# Editing a minibinder against a Nocardia YbaB/EbfC family protein

The starting design is an 81-residue helical minibinder, and its target is a YbaB/EbfC DNA-binding family protein from Nocardia. All structures and outcomes here come from comparing computed models, and none is measured.

Target sequence: MDPNDPDGAADQLTAWADDLEHKAEQYRELHDRMSSLSVTETSRGGIAVTVDAQGIPTDIRFAESVRGTEPAALSAELMRTLQRAQVRMREQIAATVHETVGDDEAGANIIGRYAERFPDPEETEPDFGPDADGSPPRQPGGQ

Starting binder sequence: MSEEEEVDWEEVVRELESLGGPPELVRRFRRAVKAIQDFFDDAEKSADYPGFLKEDKPDIYRYFNDELEKLQRAIIRLIRA

In silico complex, binder last:
Amino acid sequence: MDPNDPDGAADQLTAWADDLEHKAEQYRELHDRMSSLSVTETSRGGIAVTVDAQGIPTDIRFAESVRGTEPAALSAELMRTLQRAQVRMREQIAATVHETVGDDEAGANIIGRYAERFPDPEETEPDFGPDADGSPPRQPGGQ
Amino acid sequence: MSEEEEVDWEEVVRELESLGGPPELVRRFRRAVKAIQDFFDDAEKSADYPGFLKEDKPDIYRYFNDELEKLQRAIIRLIRA
Repeated sequence: MDPNDPDGAADQLTAWADDLEHKAEQYRELHDRMSSLSVTETSRGGIAVTVDAQGIPTDIRFAESVRGTEPAALSAELMRTLQRAQVRMREQIAATVHETVGDDEAGANIIGRYAERFPDPEETEPDFGPDADGSPPRQPGGQ
Repeated sequence: MSEEEEVDWEEVVRELESLGGPPELVRRFRRAVKAIQDFFDDAEKSADYPGFLKEDKPDIYRYFNDELEKLQRAIIRLIRA
């Protein structure tokens, strides 16, 4: 802001106010787009899972090709398909944030929380196991 | 955090008008305030499917309030100059 140019200073503050109005419209658009996002993933075995922007499944379908699949294998395939759908939703959320509100701190916080909630399935940290003790033996005492 | 400092932005706008703020600038500030308030009102009404995770709303609210406070102070400086 140039205090030696009062007309220019008023113009700059006006542009700032307009930018804030525009930013609010961008967050409104982000909200609207997130509310309508949907991702469907399919597996080779004939499972289709659809999730919403919170990663909650809204539809699960089985094609005829699942007949004869062992129940345990079917369950595992379903869980993998769901996880892939959730990871794709996380990616669509990140893209949507960038396309609407850009690269500000609040948008980055949204993206980060999705990354924490739906991490990549291939977390193959070499485990020099700090203590490998993350090895939480499923306490049998849970019984 | 029960007493979120809720600024009365309508009163702020009236104060800027009474101090003699440039009319177009104060009008644009009022429009920004309105747009921000409308966004939060709409987000609150989306109880069935909020567009944001609940944890992110306070950060977004703080961002906008901080920006409005900075702009308010800059407008007051312009009026005093």

The binder lays its second and third helices along a helical stretch of the target. From the second, Arg28, Arg31 and Asp42 form salt bridges with target Asp18, Glu21 and Arg28, respectively. From the third, Phe64, Leu71 and Leu78 cover a largely nonpolar strip running from target Tyr27 back to Ala10. The connecting loop reaches target Met34, Ile110 and Arg113. Each trial edits the working design, the best one so far.

Trial 1. Two binder edits come together: alanine 32 to methionine and phenylalanine 64 to tryptophan. Ala32 touches target Ala17 and Glu21, while Phe64 rests against target Lys23, Ala24 and Tyr27. Introducing the pair sharply lowers predicted affinity, and neither is kept. Both larger side chains retain the old contacts and reach target Leu20, but binder Ala35 loses target Glu21. The extra bulk may prevent the helices from seating closely, though either edit could be responsible.

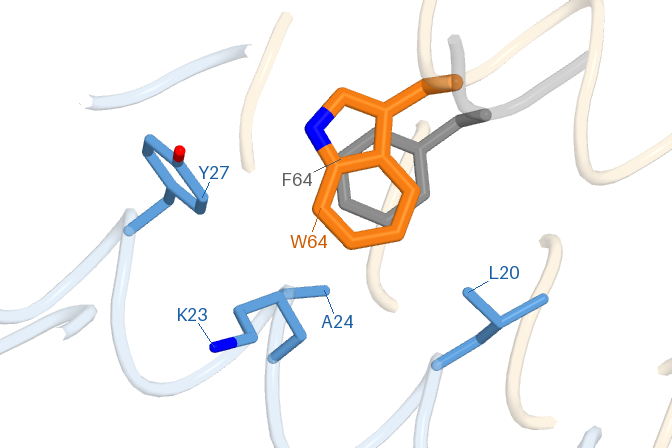
Binder phenylalanine 64 to tryptophan beside target Leu20, Lys23, Ala24 and Tyr27, with the old side chain gray, the new one orange and target residues blue. In every panel, a dashed line is a polar contact in that particular model; only those that persist from model to model count as bonds in the text.

Trial 2. The edit is isoleucine 60 to valine, at a third-helix position touching target Tyr27. Compared with the working design, it produces tighter predicted binding and is carried forward. Valine keeps the Tyr27 contact with one carbon fewer. In the binder's loop, Ala47 now meets target Gln54, and Tyr49 meets target His31 and Met34. The smaller side chain may let that loop settle against the target.

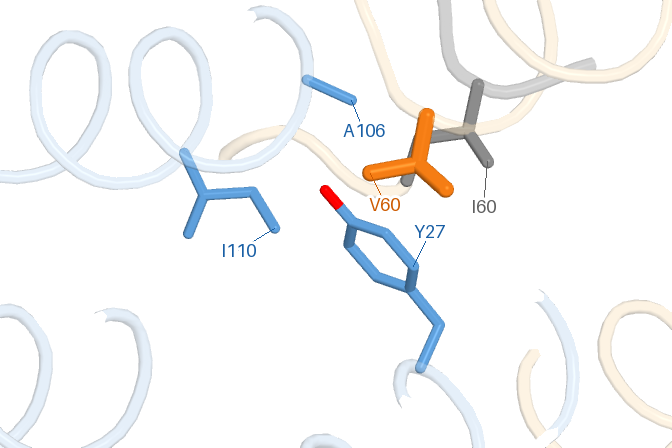
Binder isoleucine 60 to valine, with target Tyr27, Ala106 and Ile110.

Trial 3. The edit is alanine 32 to glutamate, where the binder's second helix lies against target Glu21. Under this edit, modelled affinity goes down steeply, so alanine stays. The glutamate forms a hydrogen bond to the backbone of Glu21 but brings two negative charges close together, and binder Ala35 again loses its contact there. Repulsion probably adds to the cost of fitting a longer side chain into a tight space.

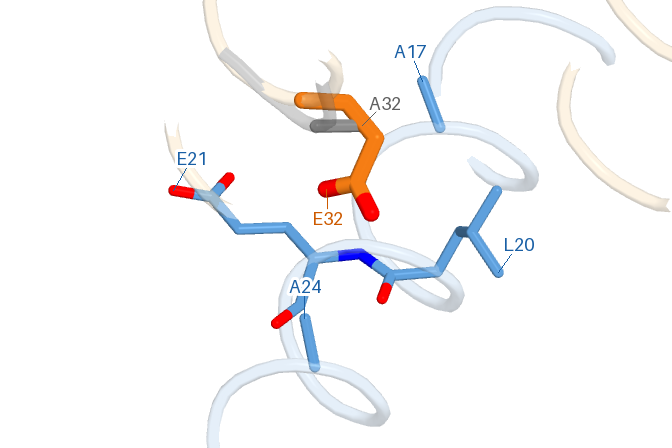
Binder alanine 32 to glutamate, with target Ala17, Leu20, Glu21 and Ala24.

Trial 4. Proline 58 to methionine is paired with phenylalanine 64 to tyrosine. Binder Pro58 touches target Asn109 and makes a backbone hydrogen bond with it, while Phe64 covers target Lys23, Ala24 and Tyr27. With both tried, binding drops in the model, and the pair is set aside. Met58 finds no lasting partner. Tyr64 gains target Leu20 and a hydrogen bond to the Lys23 backbone but leaves Ala24. The cost could lie in the shifted ring, the loss of proline's rigidity, or both.

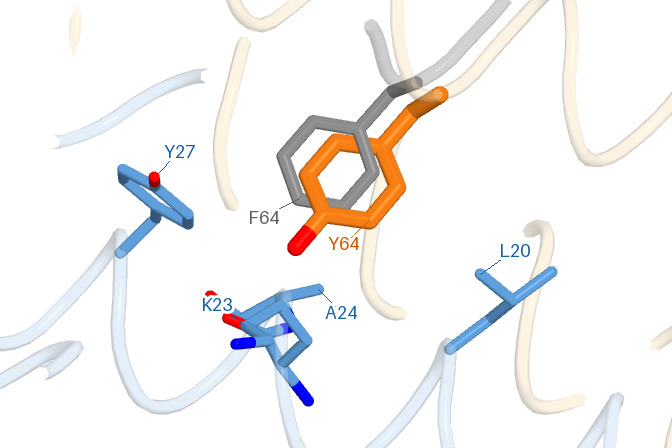
Binder phenylalanine 64 to tyrosine, with target Leu20, Lys23, Ala24 and Tyr27.

Trial 5. The edits are alanine 43 to isoleucine and leucine 71 to glutamate. Binder Ala43 only grazes target His31, whereas Leu71 nestles among target Leu13, Trp16 and Ala17. Per the model, the pair probably lowers affinity greatly, and it is discarded. The variant cannot be placed reliably on the target, so its contacts are unknown. Burying a charge in a nonpolar patch is a plausible cause, although the larger residue at 43 may contribute.

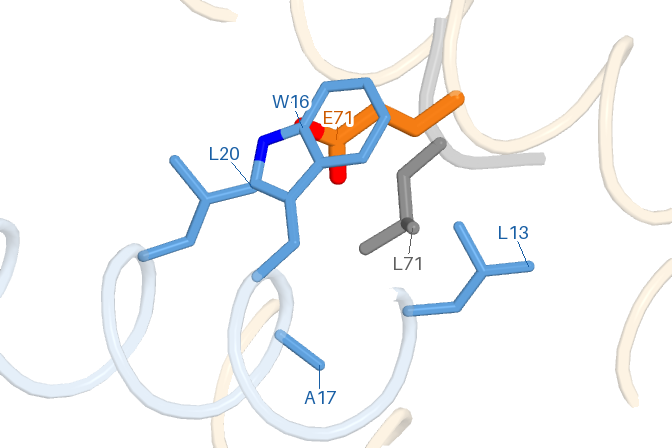
Binder leucine 71 to glutamate, with the variant laid onto the earlier design's pose beside target Leu13, Trp16, Ala17 and Leu20.

Trial 6. Proline 58 to aspartate accompanies leucine 78 to alanine. Binder Pro58 contacts target Asn109, and Leu78 lies against target Met1, Ala10 and Leu13. From what the model says, the pair likely has little effect on binding, and the working design stands. Asp58 has no stable contact and Ala78 keeps only Met1, while binder Phe52 and Leu53 pick up target Gln54. Either the lost contacts matter little or the loop's new ones compensate.

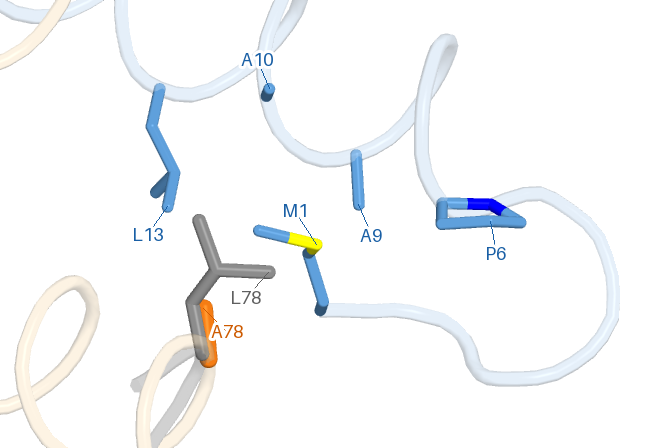
Binder leucine 78 to alanine, with target Met1, Ala10 and Leu13.

Trial 7. The edits are aspartate 48 to glycine and leucine 71 to tyrosine. Binder Asp48 brushes target Gln54, and Leu71 sits among target Leu13, Trp16 and Ala17. Introducing them lowers predicted affinity, so both are dropped. Gly48 makes no steady contact. Tyr71 keeps leucine's partners and adds a hydrogen bond to the Leu13 backbone, but binder Ala47 and Tyr49 lose target Gln54 and His31, respectively. Glycine may loosen the loop, or the patch may suit leucine better than a larger, more polar ring.

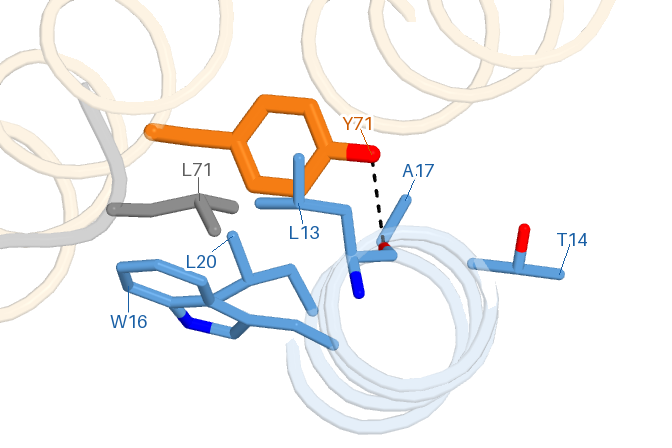
Binder leucine 71 to tyrosine, with target Leu13, Trp16 and Ala17.

Trial 8. The edit is phenylalanine 52 to methionine, at a loop position touching target Leu30, His31, Met34 and Ile110. Compared with the working design, it gives about equivalent predicted binding and is not adopted. Methionine keeps all those partners except Met34. A long, flexible nonpolar side chain can apparently stand in for the ring.

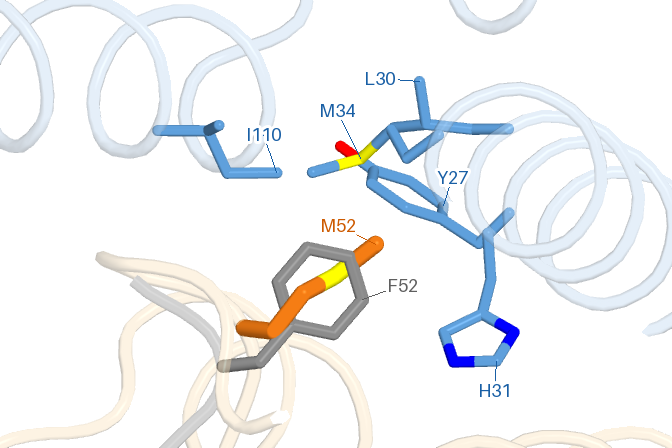
Binder phenylalanine 52 to methionine, with target Leu30, His31, Met34 and Ile110.

Trial 9. The edit is phenylalanine 64 to histidine, replacing the binder ring that lies on target Lys23, Ala24 and Tyr27. Under this edit, computed affinity falls a long way, and phenylalanine stays. Histidine holds only Lys23, suggesting that a smaller, polar ring cannot cover this surface. Since neither variant with a larger ring here fared well, the site may need a close match in both shape and nonpolar character.

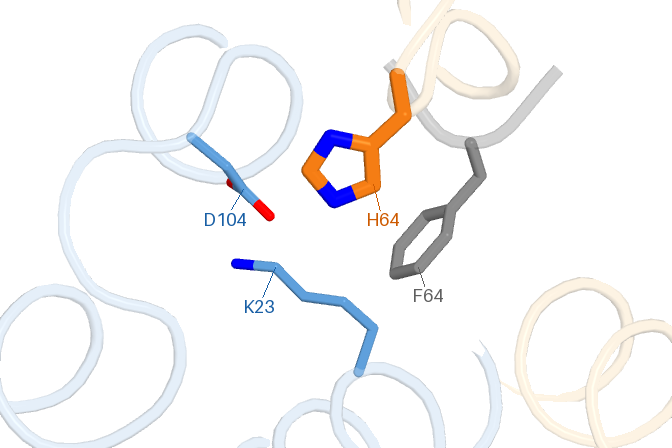
Binder phenylalanine 64 to histidine, with the old binder laid onto the new pose beside target Lys23 and Asp104.

Trial 10. Glutamate 24 to arginine comes with leucine 53 to glutamate. Neither binder residue has a steady target contact in the working design. With both tried, binding rises in the model, and both join Val60 in the working design. Arg24 just reaches target Thr14, while Glu53 forms a salt bridge with target Arg113. That charge pairing is the more obvious explanation, but this trial cannot divide the credit.

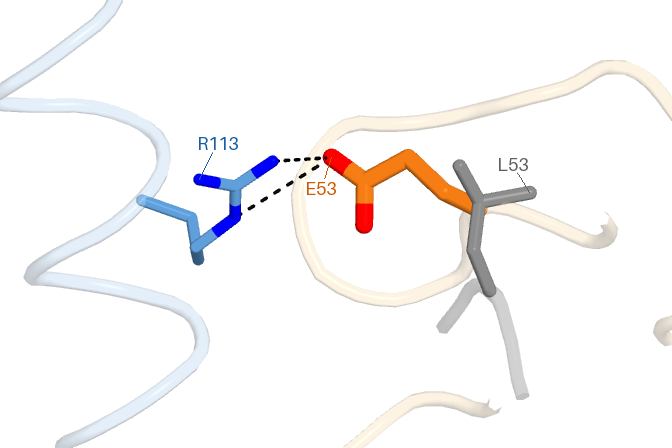
Binder leucine 53 to glutamate, with target Arg113.

Trial 11. The edit is aspartate 56 to phenylalanine, at a loop position that currently has no regular target partner. Per the model, it probably lowers affinity, and it is not kept. The ring gains broad contact with target Tyr27, Leu30, His31, Met34 and Ile110. However, binder Ile36 leaves target Ala24, and binder Asp38 loses its salt bridge with target Arg28. The ring seems to intrude on the patch used by binder Phe52 and shift the second helix, so added contact need not mean a better fit.

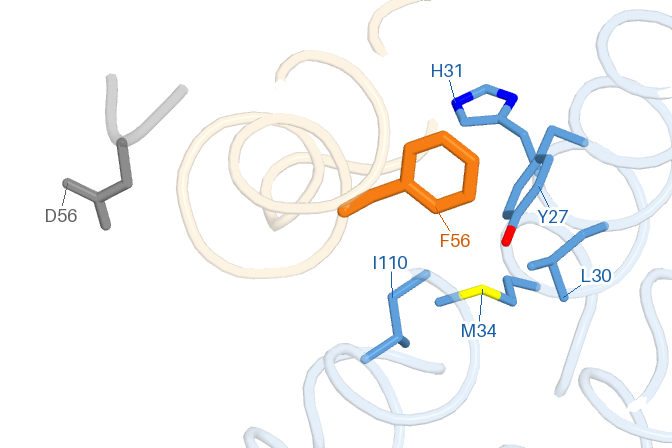
Binder aspartate 56 to phenylalanine, with the old binder laid onto the new pose beside target Tyr27, Leu30, His31, Met34 and Ile110.

Trial 12. The edit is alanine 32 to isoleucine, at the binder position facing target Glu21. From what the model says, it likely diminishes binding greatly, and alanine is retained. Isoleucine adds contacts with target Ala17 and Leu20, but binder Arg31 and Ala35 no longer rest against Glu21, and binder Arg28 leaves target Thr14. Every variant with a larger residue at 32, charged or nonpolar, loses the Ala35 contact, which points to size as the shared problem.

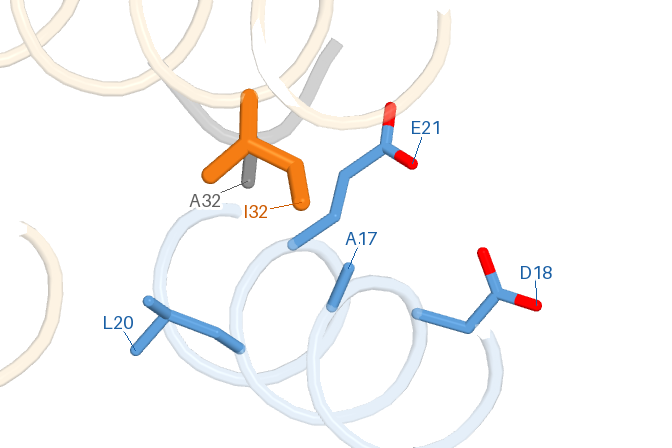
Binder alanine 32 to isoleucine, with target Ala17, Asp18, Leu20 and Glu21.

Trial 13. The edit is phenylalanine 52 to leucine, where the binder's ring now touches target His31, Met34 and Ile110. Introducing leucine lowers predicted affinity, so the ring stays. Leu52 makes only a backbone hydrogen bond to His31, and binder Asp38 loses its bridge to target Arg28. Methionine was tolerated in an earlier working design, so the shorter, branched leucine probably lacks the reach this patch requires.

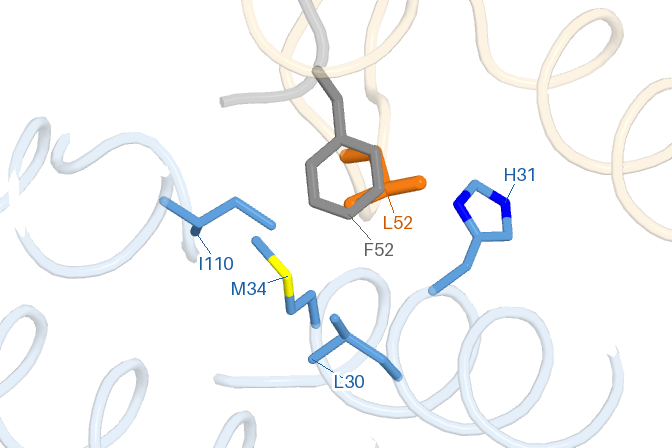
Binder phenylalanine 52 to leucine, with target Leu30, His31, Met34 and Ile110.

Trial 14. The edit is leucine 19 to glutamate, in the binder's first helix, with no steady target contact. Compared with the working design, it produces roughly the same predicted binding and is not carried forward. Glutamate also finds no partner, and although binder Ile36 loses target Ala24, the position is probably too remote to matter much.

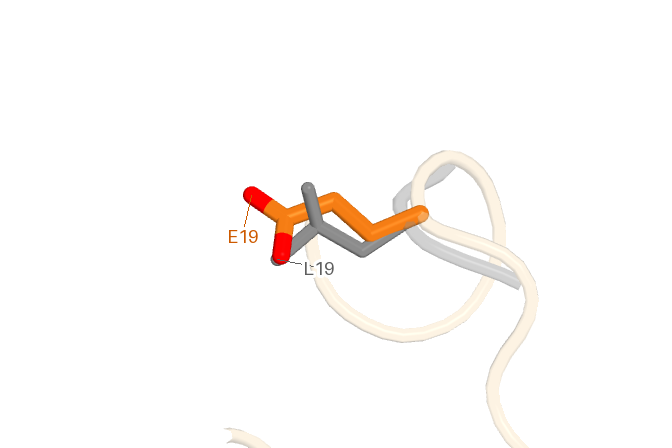
Binder leucine 19 to glutamate, with no target residue close enough to be drawn.

Trial 15. The edit is proline 50 to glutamate, at a loop position resting on target Arg113 and Tyr114. Under this edit, modelled affinity goes down, and proline stays. Glutamate forms no bridge with the arginine and only skims target Gln54, which binder Ala47 and Tyr49 both lose. Proline likely supplies a nonpolar surface and a stiff backbone that positions its neighbours.

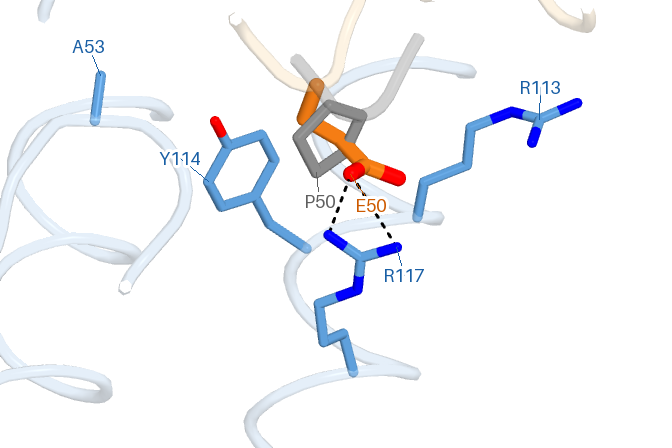
Binder proline 50 to glutamate, with target Ala53, Arg113, Tyr114 and Arg117.

Trial 16. The edit is glutamate 53 to tyrosine, at the binder residue that forms a salt bridge with target Arg113. With tyrosine tried, binding drops in the model, and glutamate is retained. Like leucine just before trial 10, tyrosine has no lasting target contact, and binder Asp38 also loses its bridge to target Arg28. This supports the inference that the negative charge at 53 contributed to the earlier gain.

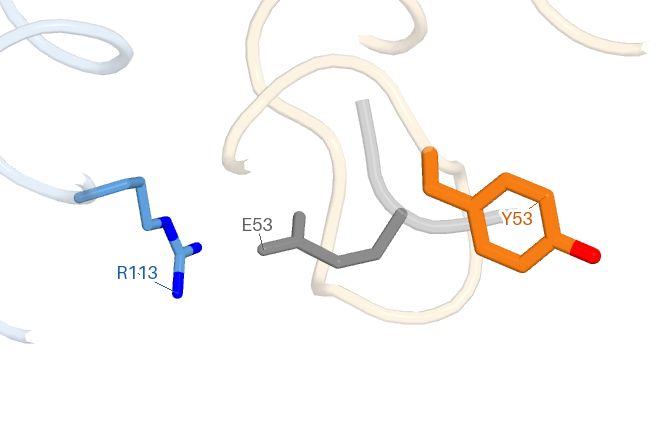
Binder glutamate 53 to tyrosine, with target Arg113.

The best design overall is the one from trial 10, which carries glutamate 24 to arginine, leucine 53 to glutamate and isoleucine 60 to valine. Its interface is modelled with confidence, and it is predicted to bind more tightly than the starting design.

Final binder sequence: MSEEEEVDWEEVVRELESLGGPPRLVRRFRRAVKAIQDFFDDAEKSADYPGFEKEDKPDVYRYFNDELEKLQRAIIRLIRA

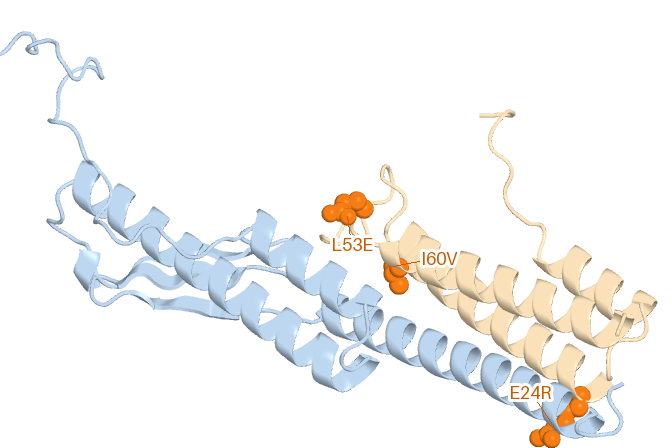
The whole final complex, with the target pale blue, the binder pale orange and the side chains that differ from the start as orange spheres.

Against this target, the predictions favor nonpolar side chains of well-matched size. Binder position 64 suits phenylalanine over target Lys23, Ala24 and Tyr27. Position 60 prefers valine to isoleucine beside target Tyr27, and position 32 needs to stay as small as alanine opposite target Glu21. Leucine appears to suit position 71 among target Leu13, Trp16 and Ala17, though that evidence comes only from paired edits.

In the binder's loop, the predictions favor proline at 50, phenylalanine or methionine at 52 near target His31 and Ile110, and glutamate at 53 facing target Arg113. The second helix's salt bridges to target Asp18, Glu21 and Arg28 are present in the best design, but the residues forming them are never edited. The changes to avoid are bulk or negative charge at 32, a small polar ring at 64, leucine at 52, phenylalanine at 56 and probably a charge at 71. New contacts are a poor guide when they displace those already seating the binder.